# Shaping a nanobody against Enterococcus shikimate kinase

The starting design is a 121-residue nanobody modelled against shikimate kinase from Enterococcus.

Target sequence: MDSIVLIGFMGAGKTTISKELASTIDYHRVDMDDVLVERIGPINRYFEEHGEASFRQHETKLLKEAVEQSSVIATGGGVILQKENQNVLANKMVIYLKADPEVLIERIRNDKQNIRPNAANKNDGEIKKLFFSREKLYEKLAKVTVDTSYKTPQEIVQEILEKVGL

Starting binder: QVQLVESGGGLVQPGGSLRLSCAASGRAFESLWMNWVRQPPGKGLEWVSGIITGLDIKTYADSVEGRFTIIRDNDKKMVYLQMTSLKTEDTAVYYCAKGLETDRGILFKYEGQGTQVTVSS

The predicted pose of the binder on its target:
Amino acid sequence: MDSIVLIGFMGAGKTTISKELASTIDYHRVDMDDVLVERIGPINRYFEEHGEASFRQHETKLLKEAVEQSSVIATGGGVILQKENQNVLANKMVIYLKADPEVLIERIRNDKQNIRPNAANKNDGEIKKLFFSREKLYEKLAKVTVDTSYKTPQEIVQEILEKVGL
Amino acid sequence: QVQLVESGGGLVQPGGSLRLSCAASGRAFESLWMNWVRQPPGKGLEWVSGIITGLDIKTYADSVEGRFTIIRDNDKKMVYLQMTSLKTEDTAVYYCAKGLETDRGILFKYEGQGTQVTVSS
């Protein structure tokens, strides 16, 4: 039984879709950011105290553990930027959850768990620039792309099941 | 501990050019996402530009696109900001910062004192 890995920009729906998909196919569900918070504490505090490279080492370790189970994995934003993670994902069922930049921005603004930066403001233009800079990499790594912009979770899960052949 | 040290600021006239440097020490150059942020007088920090190591992905704020260029030199363990066509609005303290993208948000961390850029006639 192979893992299913969800990738996508923050706000694309990875948390919601991983829950619904895992329940539907009776897989374990792994939300990487939730597990990382359990292991190392609040991400913003960890980043301030230990830095980005140390955080990425924990993230890679968790990814390697998670893909060895029958699991639906919701990856954190930026997981794809690490070359070692790209290598781990090369032989896995990777699904890109895509959304329009405007939809992503709205979802990010409504998320009560947003991490506040201590160094710079974030605005719609900055978020769009990050999205467009990542988009080709998401598409390259994914075996399947599913647009989440204007669909219910149930419609998205059904599309995933059809595209993966389940 | 990672330390990032900025240099290369100064006083220039509008239309002038400067090149800012960011030197990394210790394990500093392991960060994938390096950025420039700035603090204009009496204002908060604002993001200027970022570069992702290995992917050669460069991004710029609208206010500086076409005028500024971010450069990463892995051999020298340096990040640069080449600034041209400077405007009075570019007056700020400039910081080199590590970035972290997560599903819960985007974080920046700077450690240096920054370098002052002043653009005035």

Numbering is sequential along each chain and follows no antibody scheme. The binder's long loop supplies much of the interface: its Glu101, Asp103 and Arg104 form salt bridges with target Arg134, Lys14 and Asp34, respectively, while its Leu100, Leu107 and Lys109 gather around target Phe47. Elsewhere, binder Asp62 and Glu65 pair with target Lys129.

All structures and binding changes here are computed, and none has been checked by measurement. Each variant is compared with the baseline, the best design so far.

## Glutamate in place of Ile52

Q: Is glutamate in place of binder Ile52 favourable or unfavourable?

A: It is predicted to be unfavourable, so the baseline stands. Isoleucine rests against target Leu81, a nonpolar neighbour that probably suits a charge poorly. The variant cannot be placed reliably, so its contacts are unknown.

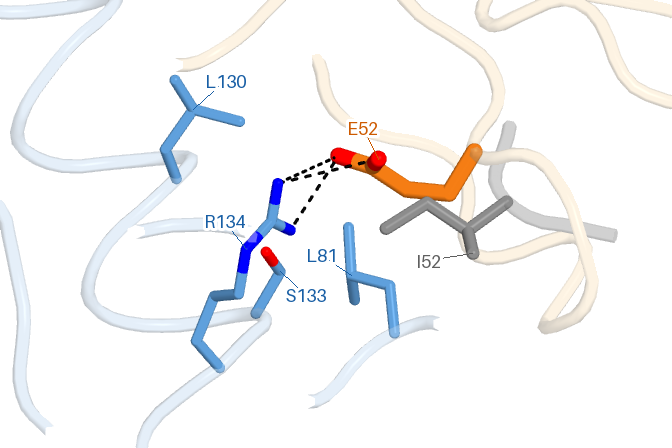
Glutamate in place of binder Ile52 near target Leu81 and Arg134, with the old side chain gray, the new one orange and target residues blue. Throughout, dashed lines are the polar contacts of just the one model drawn; only those that persist from model to model count as bonds in the text.

## Glutamates in place of Gly54 and Thr59

Q: Do glutamates in place of binder Gly54 and Thr59 help or damage the interface?

A: They are predicted to help, and both enter the baseline. Gly54 has no consistent partner, whereas glutamate there meets target Gln82 and hydrogen-bonds to the Lys83 backbone. Thr59 only grazes target Lys129 and Ser133; its longer, charged replacement hydrogen-bonds to Ser133 and forms a salt bridge with target Arg134. Either substitution, or both, could supply the gain.

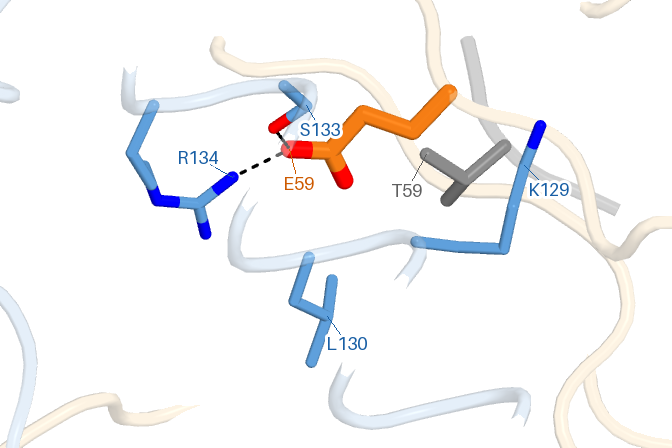
Glutamate in place of binder Thr59, with target Lys129, Ser133 and Arg134.

## Isoleucine in place of Leu100

Q: In what direction, if any, does isoleucine in place of binder Leu100 move binding?

A: Downward, by prediction, so leucine stays. Leucine touches target Phe47, Glu52 and Phe55, while isoleucine keeps only Phe47. Binder Leu107 also loses contact with target Asn44 and Phe47. Branching nearer the backbone may fit this aromatic patch less well.

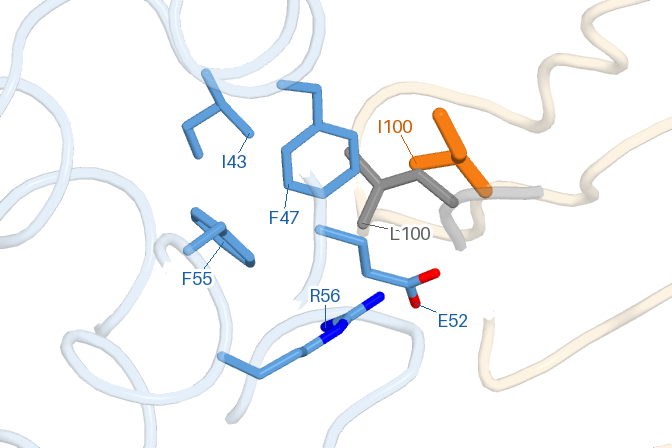
Isoleucine in place of binder Leu100, with target Phe47, Glu52 and Phe55.

## Isoleucine in place of Leu32, phenylalanine in place of Gly105

Q: With isoleucine in place of Leu32 and phenylalanine in place of Gly105, is the binder better than the baseline?

A: Yes, it is the better binder in the predictions, and both substitutions carry forward. Position 32 keeps its backbone hydrogen bond to target Glu52 but trades packing there for target Leu81. Gly105 merely brushes target Met10, whereas phenylalanine lies against target Ile43 and Asn44. Added nonpolar contact may help, though neither substitution is tested alone.

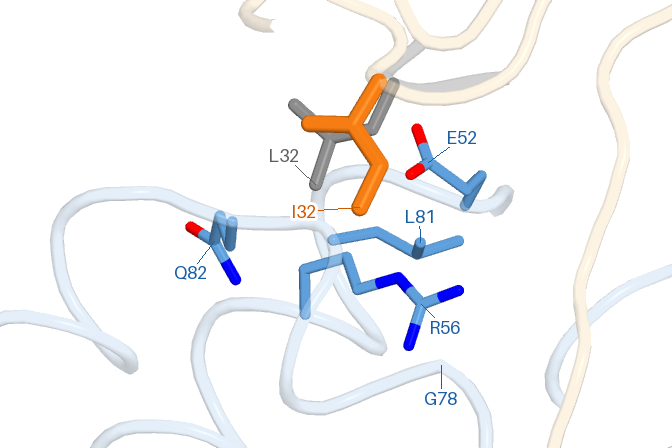
Isoleucine in place of binder Leu32, with target Glu52, Arg56, Leu81 and Gln82.

## Tyrosine in place of Arg104, glycine in place of Phe105

Q: Should tyrosine in place of binder Arg104, with glycine in place of Phe105, be adopted or avoided?

A: Avoided: predicted binding drops sharply. Tyrosine hydrogen-bonds to target Asp34 but cannot reproduce arginine's salt bridges with Asp31 and Asp34. Glycine gives up the ring's contact with target Ile43 and Asn44. Both losses may contribute.

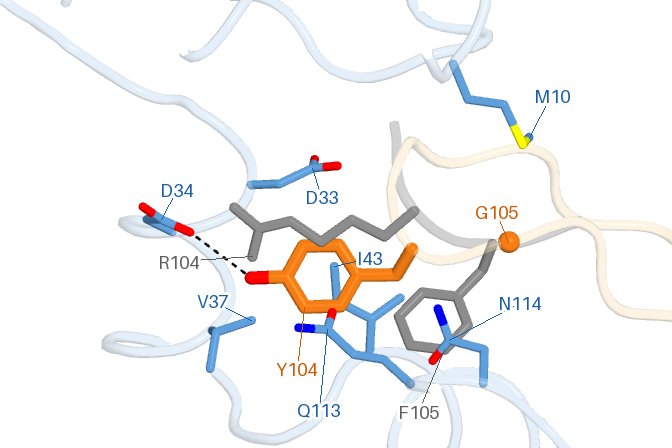
Tyrosine in place of binder Arg104 and glycine in place of Phe105, with target Asp33, Asp34 and Ile43.

## Histidine in place of Thr102

Q: With histidine in place of Thr102, how well does the binder bind?

A: Far less well, the predictions say, so threonine stays. Both residues hydrogen-bond to target Asp33, but packing moves from target Phe55 to Asp33 and Ile43. Binder Glu101 loses its backbone bond to target Gly78, and binder Asp103 comes near the like-charged target Asp33. The larger ring may disturb its neighbours.

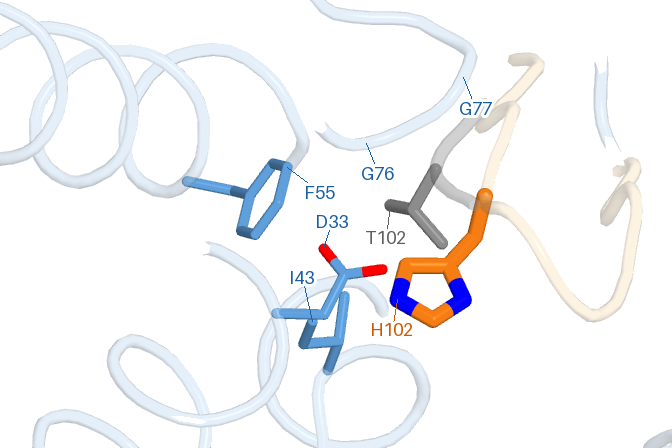
Histidine in place of binder Thr102, with target Asp33, Ile43 and Phe55.

## Phenylalanine in place of Leu55, histidine in place of Leu100

Q: Is phenylalanine in place of binder Leu55, with histidine in place of Leu100, favourable or unfavourable?

A: Unfavourable, as computed, and both leucines remain. Position 55 exchanges target Lys83 for Gln86. Histidine retains target Phe47 and Phe55 and adds a hydrogen bond to target Glu59. These contacts do not clearly explain the decline or which substitution causes it.

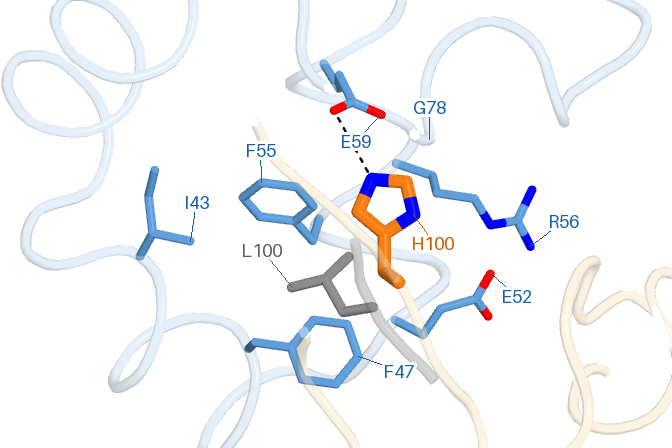
Histidine in place of binder Leu100, with target Phe47, Phe55 and Glu59.

## Isoleucine in place of Leu100, glycine in place of Glu101

Q: Does isoleucine in place of binder Leu100, with glycine in place of Glu101, help or damage the interface?

A: Binding is expected to suffer greatly, and neither is kept. No dependable model of the complex emerges. Isoleucine alone already sets back an earlier baseline; glycine probably adds to the cost by removing the salt bridge to target Arg134 and loosening the loop.

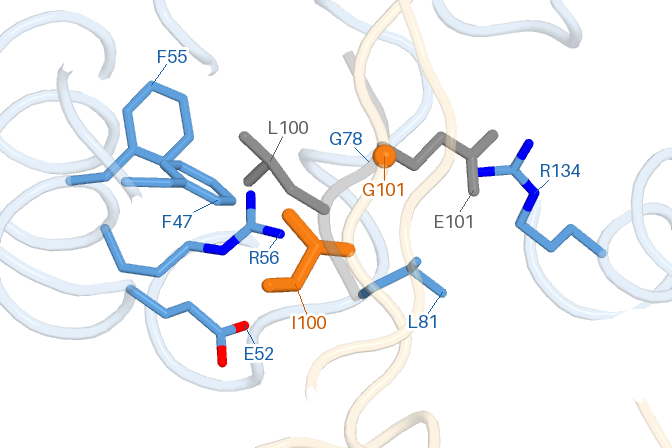
Isoleucine in place of binder Leu100 and glycine in place of Glu101, with target Phe47, Gly78 and Arg134.

## Lysine in place of Arg104

Q: Which way, if any, does lysine in place of binder Arg104 move binding?

A: Predicted binding stays about level, and the baseline keeps arginine. Lysine loses the salt bridge to target Asp31 but preserves the one to Asp34 and the backbone hydrogen bond to Asp33. Positive charge seems to matter more here than exact shape.

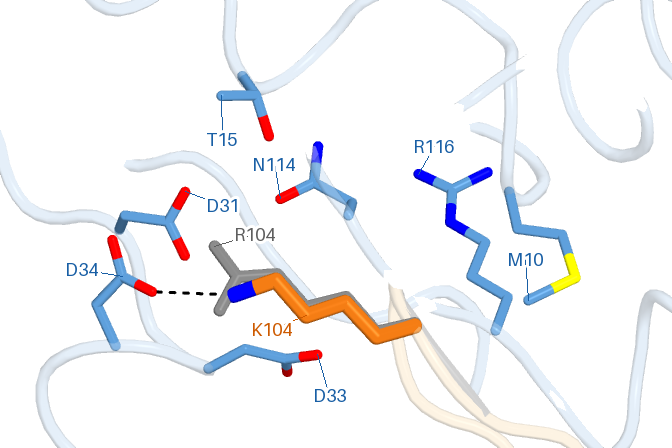
Lysine in place of binder Arg104, with target Asp31, Asp33 and Asp34.

## Tryptophan in place of Asp103, aspartate in place of Phe108

Q: With tryptophan in place of Asp103 and aspartate in place of Phe108, is the binder better than the baseline?

A: No, it is computed to be much poorer and is set aside. Tryptophan leans on target Asp33, forfeiting the salt bridge to target Lys14 and the hydrogen bond to Thr15. Position 108 swaps packing against target Ala120 and Lys122 for a backbone hydrogen bond and a salt bridge. The whole binder also shifts, making the causes hard to separate.

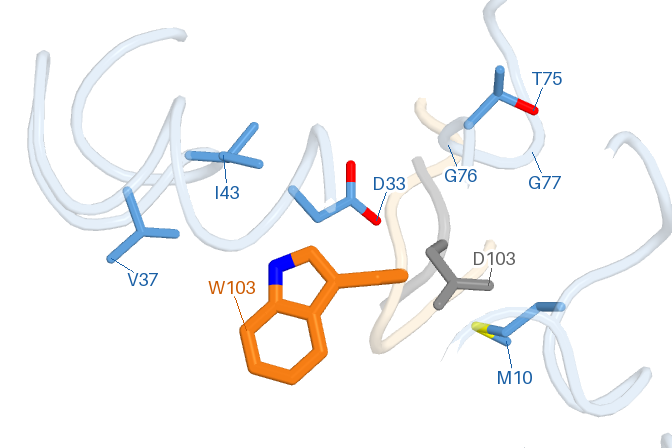
Tryptophan in place of binder Asp103, with target Asp33, Val37 and Gly76.

## Glutamate in place of Gly99, leucine in place of Phe105

Q: Should glutamate in place of binder Gly99, with leucine in place of Phe105, be adopted or avoided?

A: Avoided: modelled binding falls steeply. Glycine skims target Phe47, Glu52 and Arg56, while glutamate instead pairs with target Lys122. Leucine keeps target Ile43 but trades Asn44 for Ile115. Binder Trp47 loses target Lys129 and Leu130, suggesting a wider rearrangement that either substitution could cause.

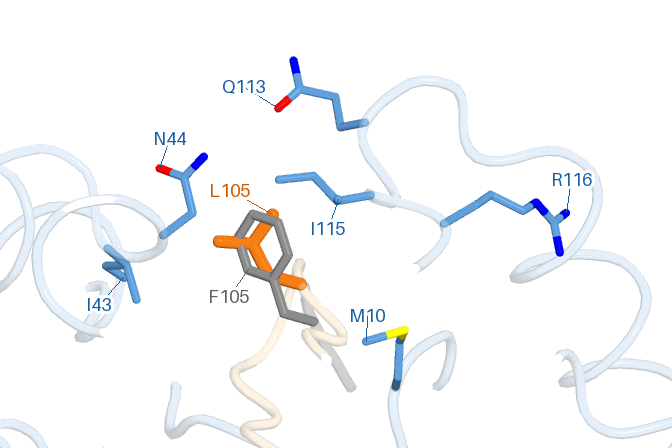
Leucine in place of binder Phe105, with target Ile43, Asn44 and Ile115.

## Glycine in place of Leu55

Q: With glycine in place of Leu55, how well does the binder bind?

A: It is expected to bind less well, so leucine stays. Leucine nestles against target Leu81, Lys83 and Leu137, whereas glycine makes no lasting contact. Binder Glu54 also loses its hydrogen bonds with target Lys83, so leucine may steady its neighbour too.

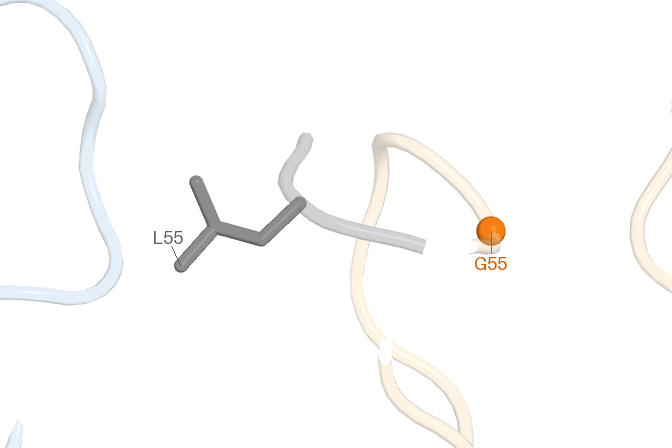
Glycine in place of binder Leu55, with the old binder overlaid on the new pose and no target residue near enough to draw.

## Tyrosine in place of Leu107

Q: Is tyrosine in place of binder Leu107 favourable or unfavourable?

A: Favourable, by prediction, and it joins the baseline. Tyrosine retains leucine's contacts with target Asn44 and Phe47, then reaches and hydrogen-bonds to target Glu48. A ring with a polar tip plausibly suits this mixed surface, although contacts also change elsewhere in the loop.

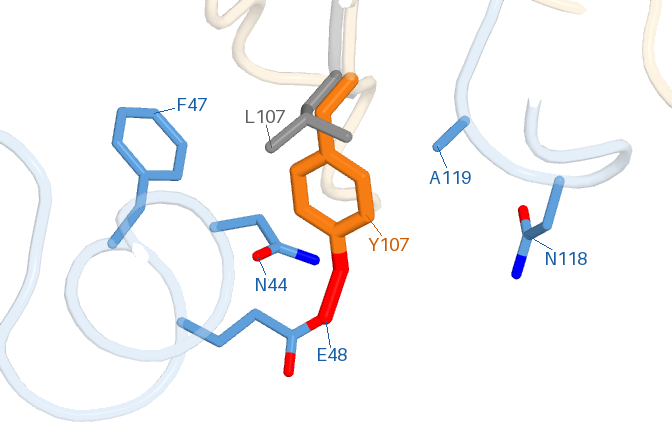
Tyrosine in place of binder Leu107, with target Asn44, Phe47 and Glu48.

## Valine in place of Leu55

Q: Does valine in place of binder Leu55 help or damage the interface?

A: Predicted binding suffers badly, and leucine remains. The shorter valine still touches target Leu137 but no longer Lys83. Every replacement tried here loses Lys83, suggesting that this contact matters, though it does not explain why valine's setback exceeds glycine's.

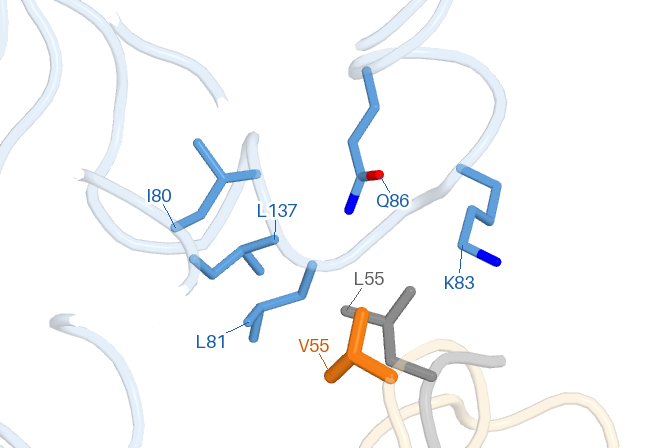
Valine in place of binder Leu55, with target Leu81, Lys83 and Leu137.

## Tyrosine in place of Lys109

Q: In what direction, if any, does tyrosine in place of binder Lys109 move binding?

A: Upward, as computed, and tyrosine is kept. Both residues contact target Phe47 and Glu48, but tyrosine lacks lysine's hydrogen bond to the Glu48 backbone. Binder Arg104 gains a salt bridge with target Asp31, while binder Tyr107 leaves target Phe47. An aromatic neighbour at 109 may suit Phe47, but the contacts do not settle the reason.

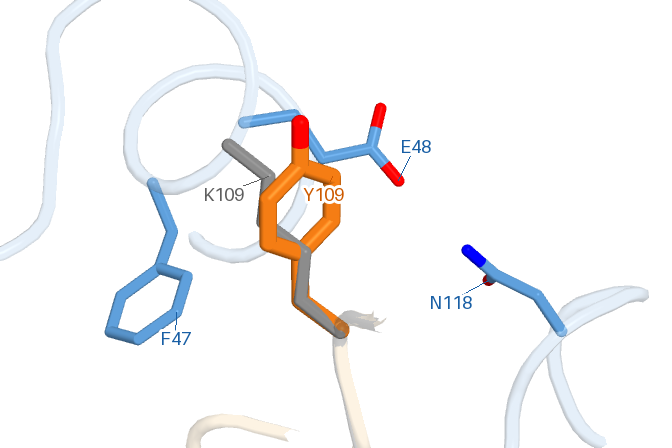
Tyrosine in place of binder Lys109, with target Phe47, Glu48 and Asn118.

## The resulting design

The best design overall carries Ile32, Glu54, Glu59, Phe105, Tyr107 and Tyr109. It is predicted to bind far better than the start, with a confidently modelled interface.

Final binder: QVQLVESGGGLVQPGGSLRLSCAASGRAFESIWMNWVRQPPGKGLEWVSGIITELDIKEYADSVEGRFTIIRDNDKKMVYLQMTSLKTEDTAVYYCAKGLETDRFIYFYYEGQGTQVTVSS

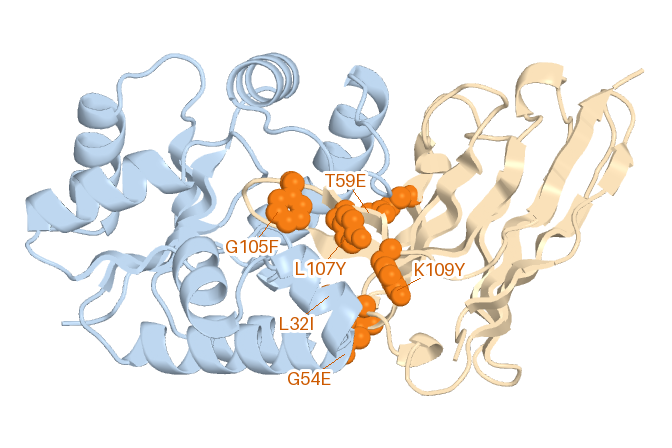
The final complex, with the target pale blue, the binder pale orange and side chains that differ from the start as orange spheres.

## What this target wants from a binder

The predictions favour a long loop with matched charges: binder Glu101 facing target Arg134, binder Asp103 facing target Lys14, and arginine or lysine at 104 facing target Asp34. Around target Ile43, Asn44, Phe47 and Glu48, they favour leucine at binder position 100 and tyrosines at 107 and 109. Outside that loop, they favour binder Leu55 against target Lys83 and Leu137. Binder Ile32 with Phe105, and Glu54 with Glu59, are supported only as pairs.

The predictions argue against glutamate at binder position 52, shorter side chains at 55, isoleucine at 100 and histidine at 102. Variants that remove the charge at 101, 103 or 104 also fare badly, although each carries another substitution.